Reading a nanobody interface with MioC

The target is the FMN-binding protein MioC from Pasteurellaceae: MKETIAVVSGSTLGSAEYVAEHLNDLLQQDFATTLIHGAHLDDIIEYKIWLIVTSTHGAGELPDNLKPLFKQIRQQNPNLTDLRFAVVCLGNSDYDTFCFAADTVQSVLTEKSAVEICPCLKIDTLTVEDNEQYAENWLPQFIQGLA

The starting binder is a nanobody: QVQLVESGGGLVQAGDSLRLSCAASGRTDSTYRIGWFRQALGKEREFVAVILWIGDIAYYTDSVKGRFTISRDNAKNTVYLQMNSLKPEDTAVYYCARLQKGYFRNYRGPEAYEYWGQGTQVTVSS

The two are predicted to dock like this:
Amino acid sequence: MKETIAVVSGSTLGSAEYVAEHLNDLLQQDFATTLIHGAHLDDIIEYKIWLIVTSTHGAGELPDNLKPLFKQIRQQNPNLTDLRFAVVCLGNSDYDTFCFAADTVQSVLTEKSAVEICPCLKIDTLTVEDNEQYAENWLPQFIQGLA
Amino acid sequence: QVQLVESGGGLVQAGDSLRLSCAASGRTDSTYRIGWFRQALGKEREFVAVILWIGDIAYYTDSVKGRFTISRDNAKNTVYLQMNSLKPEDTAVYYCARLQKGYFRNYRGPEAYEYWGQGTQVTVSS
Repeated sequence: MKETIAVVSGSTLGSAEYVAEHLNDLLQQDFATTLIHGAHLDDIIEYKIWLIVTSTHGAGELPDNLKPLFKQIRQQNPNLTDLRFAVVCLGNSDYDTFCFAADTVQSVLTEKSAVEICPCLKIDTLTVEDNEQYAENWLPQFIQGLA
Repeated sequence: QVQLVESGGGLVQAGDSLRLSCAASGRTDSTYRIGWFRQALGKEREFVAVILWIGDIAYYTDSVKGRFTISRDNAKNTVYLQMNSLKPEDTAVYYCARLQKGYFRNYRGPEAYEYWGQGTQVTVSS
């Protein structure tokens, strides 16, 4: 059965968008993918593999363009038993809320029975010089989780 | 269209090594997602190995792990299957094929593959 990876970005400043675009470009060499910047549940529910690339905003919140998806998941309570996902989060380690967006994604999705297929990548923008390359180096873990 | 041509088969003794080649042509991405299958006389075609483009990540059937290695040489547009410590059970026609995008979960099944080569015979005597 054909499977398409939904690569989803959550950002208002573009950093997570650029990482998501880079990973999508690489994944397209071997996989069917679709790139979605921000999302609503109806846009993404058909895909059984989600790679979520998000920044952390404010007091540890999701970016505005990703909030609708997670609000809708909480409200509609879908059964995500067949969903496999992974998370890449960008944040600044000077803040107590470093990458809390990833914790939110993990919590909401696993509460609905989705399965995280590899360890979350947390990119500390304070110390990481090339976010795209850093995520690229992690990408083989995600691919092995799909096997 | 992608064209795949196998070579390097032959008759060898148990314990010997062989390297099969899968020469790819037709497109610049012709070595992407190449797998090897084998078919022994009277049996169904079975998965042996596959190599992805990303990071040269490879997967193997259990019976060949540690003995066979799949690799890619992009300069030659060729994928190799290095077969060490050959056993009589490895006797088969070996085929290369390309895994279709979106079918990675089914990478062990021949139905997930396209552009099959014509095959090369490997015979391992006792």

Residues are numbered sequentially along each chain, without an antibody numbering scheme. Every structure and binding outcome here is computed, not measured.

The nanobody's CDR1 meets target Q29 and D30 at the end of a helix. CDR2 lies against the same stretch and reaches a second helix at P140 and I143. CDR3 touches the target's first residues, M1 to E3, and the hydrophobic patch of F31, L146 and A147. Each variant mutates the current lead, initially this starting design, and is compared with it.

Should Y103F with F104Y be avoided?

Prediction: Yes, binding drops sharply. In the lead's CDR3, Y103 rests on target M1 and K2, and F104 on F31, L146 and A147. The variant cannot be placed reliably, so its contacts are unknown. A new hydroxyl may suit that hydrophobic patch poorly, but either mutation could be responsible.

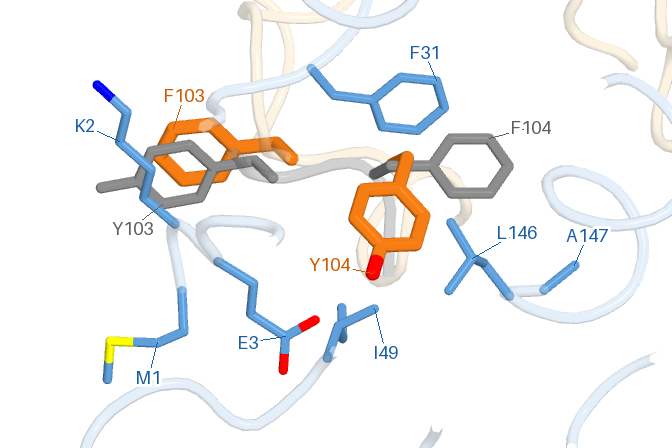
Binder mutations Y103F and F104Y near target M1, K2, F31 and L146, with old side chains gray, new ones orange and target residues blue. Each close-up shows one of several predicted models, with close polar atoms joined by dashes; the text goes by what most predictions agree on, which may be fewer bonds.

With Y59M and G102K, does the binder hold the target any differently?

Prediction: Yes, its hold weakens. In CDR2, M59 only grazes target A147, where tyrosine sat snugly. In CDR3, K102 keeps glycine's backbone hydrogen bond to target E3 but puts a positive charge beside target K2. Repulsion and looser packing could both contribute.

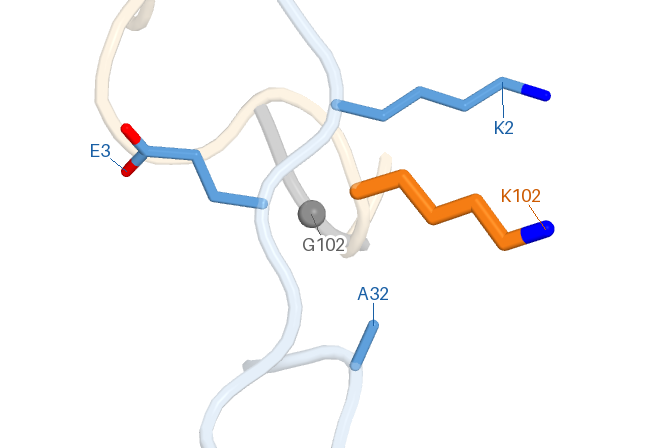
Binder G102K with target K2, E3 and A32.

How does predicted affinity change with Y103K?

Prediction: It falls steeply. Tyrosine lies against target M1 and K2, whereas lysine leaves both and merely brushes E3. A broad ring probably covers these long side chains better than a flexible, positive one.

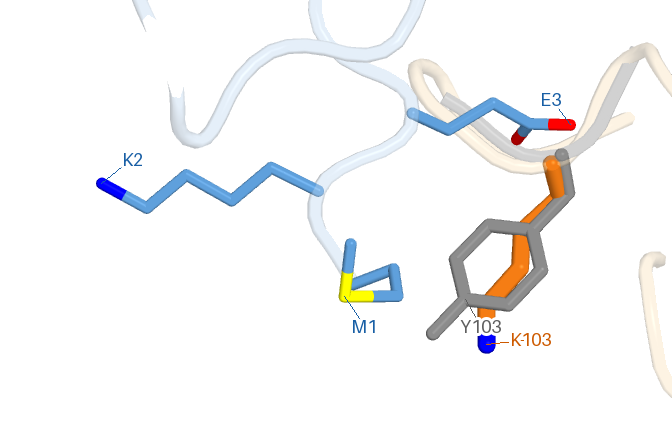
Binder Y103K with target M1, K2 and E3.

What are I54V and R105A likely to do to binding?

Prediction: Likely diminish it. The smaller V54 in CDR2 keeps the backbone hydrogen bond to target D30 and touches I143, but no longer packs against L26, L27, D30 or F31. In CDR3, A105 still touches target E3 but lacks arginine's salt bridge to it. The two losses cannot be weighed separately.

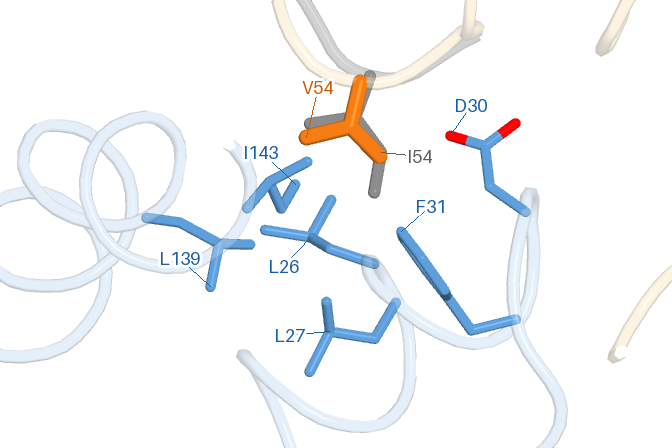
Binder I54V with target L26, L27, F31 and I143.

Should I57L be avoided?

Prediction: Not necessarily; binding is about the same. Leucine at this CDR2 position meets target P140 and I143 just as isoleucine does, consistent with their similar size and hydrophobicity. The lead is unchanged.

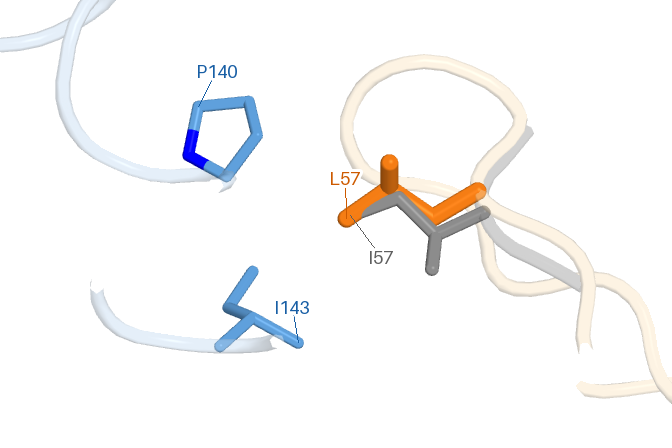
Binder I57L with target P140 and I143.

Does R33L alter the binder's hold?

Prediction: Yes, it loosens. In CDR1, arginine donates a hydrogen bond to the backbone of target Q29 and lies against D30. Leucine keeps only the D30 contact. The missing bond may contribute, as may leucine's fit beside an acidic residue.

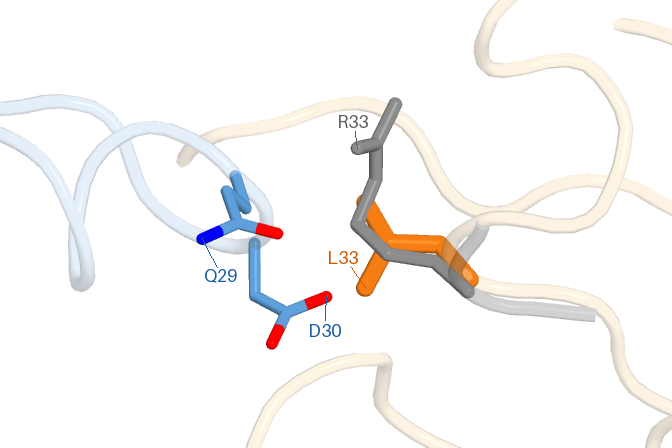
Binder R33L with target Q29 and D30.

What happens to predicted affinity with R33F?

Prediction: It falls a long way. No dependable bound arrangement emerges to compare with arginine's contacts at target Q29 and D30. A bulky, rigid ring may be hard to accommodate here, though that is only an inference.

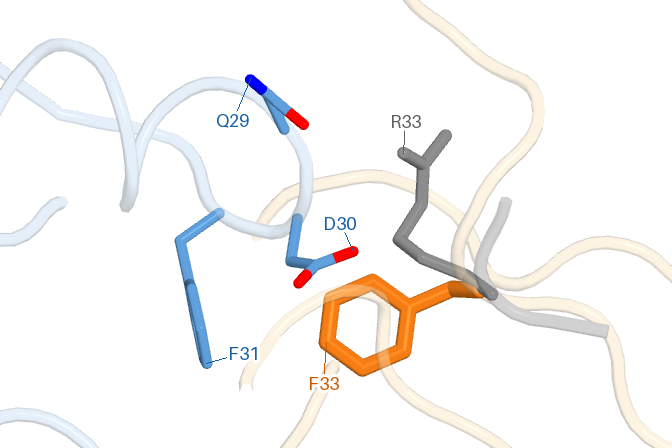
Binder R33F with target Q29, D30 and F31.

What is I57S likely to do to binding?

Prediction: Likely very little. Serine gives up isoleucine's contacts with target P140 and I143, while binder W53 picks up target L26 and binder F104 picks up I143. Position 57 seems to contribute little, or its loss is offset. The lead stays.

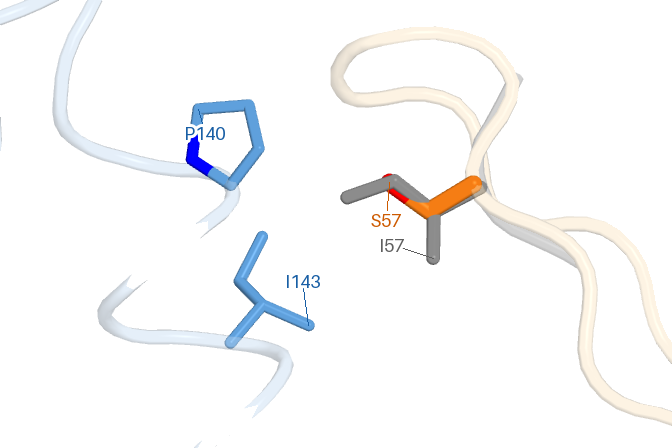
Binder I57S with target P140 and I143.

Is W53H a mutation to avoid?

Prediction: Not necessarily; it is roughly neutral for binding. Like tryptophan, histidine in CDR2 lies against target Q29 and keeps the backbone hydrogen bond to D30. It also hydrogen-bonds to Q29, with no net benefit, so the lead retains W53.

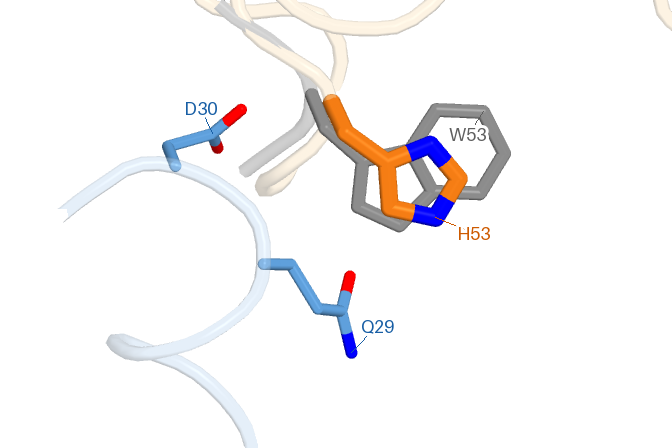
Binder W53H with target Q29 and D30.

If we swap in F104M, does the binder hold on any differently?

Prediction: Yes, far more weakly. Methionine still reaches target F31 but loses L146 and A147. A new salt bridge between binder R33 and target D30 does not compensate. Phenylalanine's flat ring appears better shaped to span this hydrophobic patch.

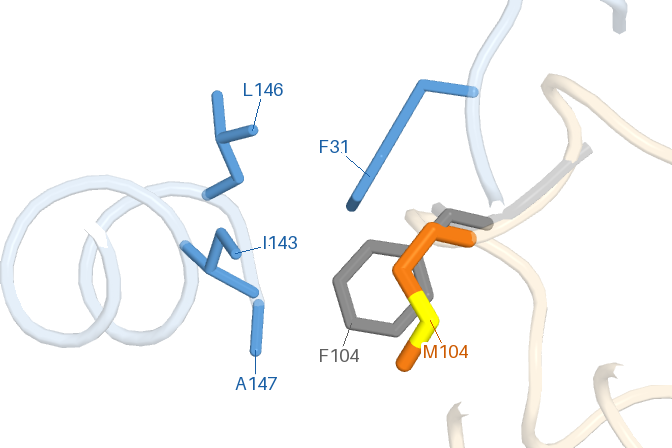
Binder F104M with target F31, I143, L146 and A147.

How does predicted affinity respond to K101F with R105H?

Prediction: It falls. In CDR3, F101 spreads over target K2, Q28, D30, F31 and A32, but loses lysine's hydrogen bond to the Q28 backbone. H105 trades the salt bridge with target E3 for a hydrogen bond to the M1 backbone. Wider packing apparently fails to replace the lost polar interactions, though neither mutation is tested alone.

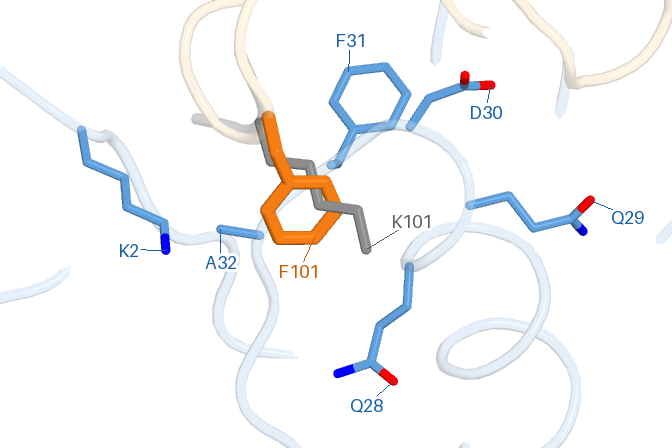
Binder K101F with target K2, Q28, F31 and A32.

What is the likely effect of I54Y on binding?

Prediction: Hardly any. Tyrosine keeps target L26, I143 and the backbone hydrogen bond to D30. It gives up packing against L27, D30 and F31, but reaches L139 and P140 and hydrogen-bonds to the E136 backbone. The exchange seems even, and the lead retains I54.

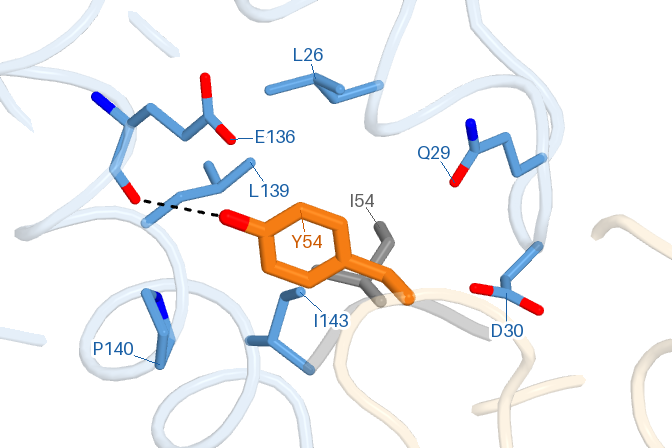
Binder I54Y with target L26, D30, E136, L139 and I143.

Should Y107R be avoided?

Prediction: No, it boosts binding. Tyrosine at this CDR3 position has no lasting contact with the target, whereas arginine settles against A147, the last residue of the target chain. Its long reach probably extends the interface. This variant becomes the current lead.

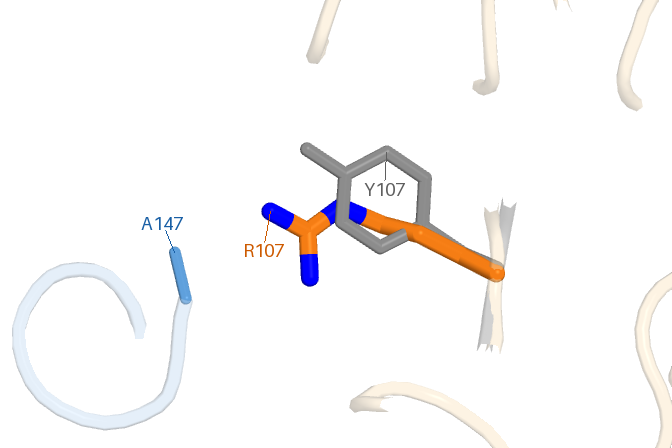
Binder Y107R with target A147.

With G102I and Y103D, does the binder's hold change?

Prediction: Yes, it weakens greatly. I102 loses the backbone hydrogen bond to target E3 and only skims A32. D103 touches target K2 but leaves M1. A branched side chain may disturb the loop, and aspartate offers little surface in place of a ring; either could account for the drop.

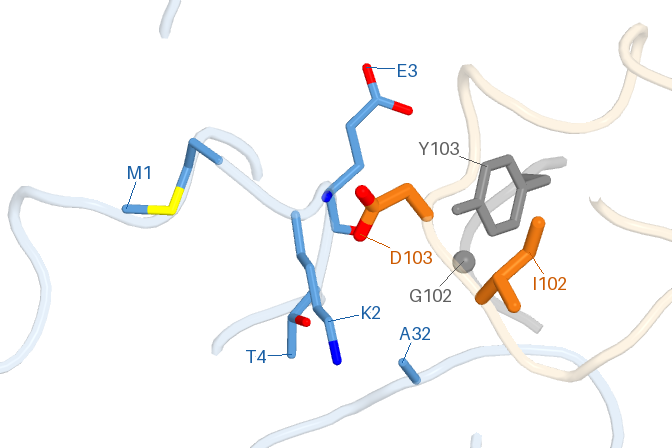
Binder G102I and Y103D with target M1, K2, E3 and A32.

Where does predicted affinity go with Y59T and R107K?

Prediction: Sharply down. In the lead, both binder positions lean on target A147. The short threonine loses steady contact with the target, and lysine scarcely reaches A147. This suggests that covering the chain end matters, without showing which mutation costs more.

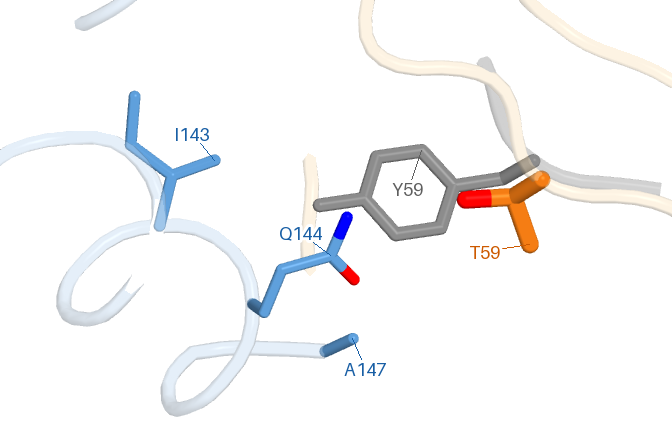
Binder Y59T with target I143, Q144 and A147.

What is L52A likely to do to binding?

Prediction: Likely diminish it greatly. Leucine in CDR2 sits against target D30, which alanine hardly touches. Binder F104 also loses target L146 and A147, and binder R107 loses A147. Leucine's bulk may therefore help position CDR3 as well.

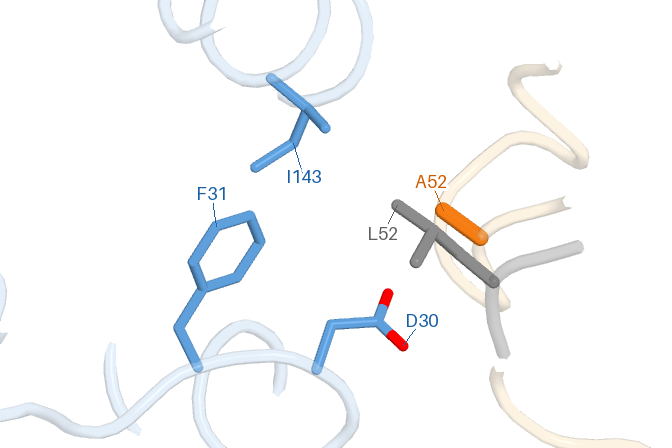
Binder L52A with target D30, F31 and I143.

Should R33P with I57L be avoided?

Prediction: No, binding improves. P33 stays against target D30 but loses the hydrogen bond to the Q29 backbone, where binder T31 now makes one. L57 keeps target P140 and I143, and binder I54 gains L139. Compact, rigid proline may reshape CDR1 in a way leucine and phenylalanine do not. I57L was neutral in the earlier lead, which points toward proline, but R33P is never tested alone. Both mutations enter the current lead.

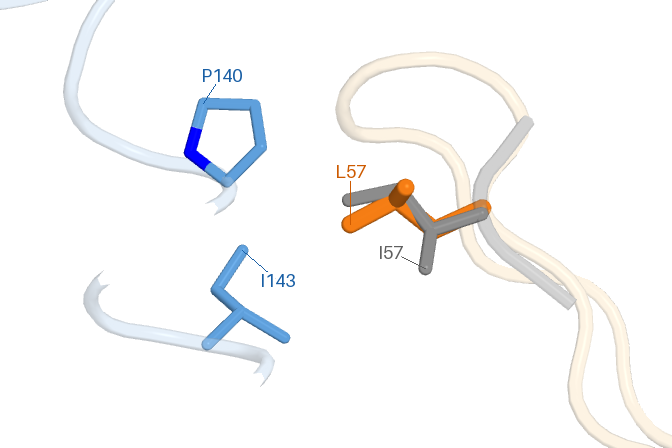
Binder I57L with target P140 and I143.

Does swapping in G102S change the binder's hold?

Prediction: Yes, it weakens. Serine keeps the backbone hydrogen bond to target E3 and adds contact with K2, so the contacts do not explain the decline. Every variant replacing G102 fares worse, suggesting that the loop benefits from glycine's small size or backbone freedom.

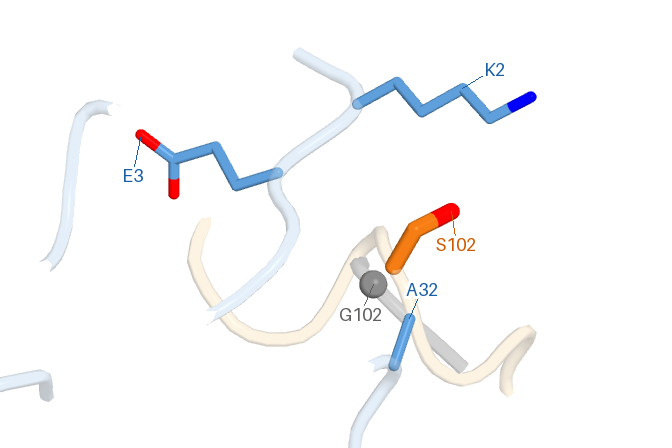
Binder G102S with target K2, E3 and A32.

The best design overall carries R33P, I57L and Y107R. It has a confidently modelled interface and is predicted to bind far better than the start.

Its sequence is: QVQLVESGGGLVQAGDSLRLSCAASGRTDSTYPIGWFRQALGKEREFVAVILWIGDLAYYTDSVKGRFTISRDNAKNTVYLQMNSLKPEDTAVYYCARLQKGYFRNRRGPEAYEYWGQGTQVTVSS

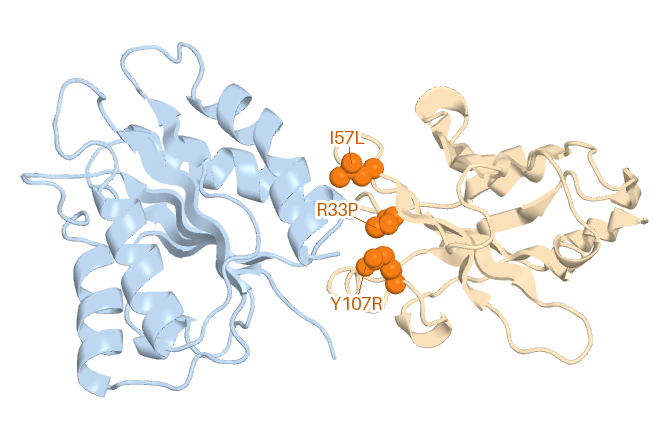
The final complex, with the target pale blue, the binder pale orange and side chains that differ from the start as orange spheres.

Against this target, the predictions favor a binder that covers the hydrophobic surface around F31, I143, L146 and A147. That means phenylalanine at binder position 104, leucine's bulk at 52, and isoleucine or tyrosine at 54, with arginine at 107 and probably tyrosine at 59 against the chain end. At the target's other end, they favor glycine at binder position 102 for the backbone bond to E3 and tyrosine at 103 over M1 and K2. Binder K101 and R105 also seem worth keeping for their polar contacts, though that evidence comes from paired mutations.

Beside target D30, the predictions favor proline at binder position 33, as tested with L57, and disfavor leucine or phenylalanine. Positions 53 and 57 tolerate the replacements tried. The main changes to avoid are shrinking L52, adding a side chain at 102, and giving up the ring at 103 or 104.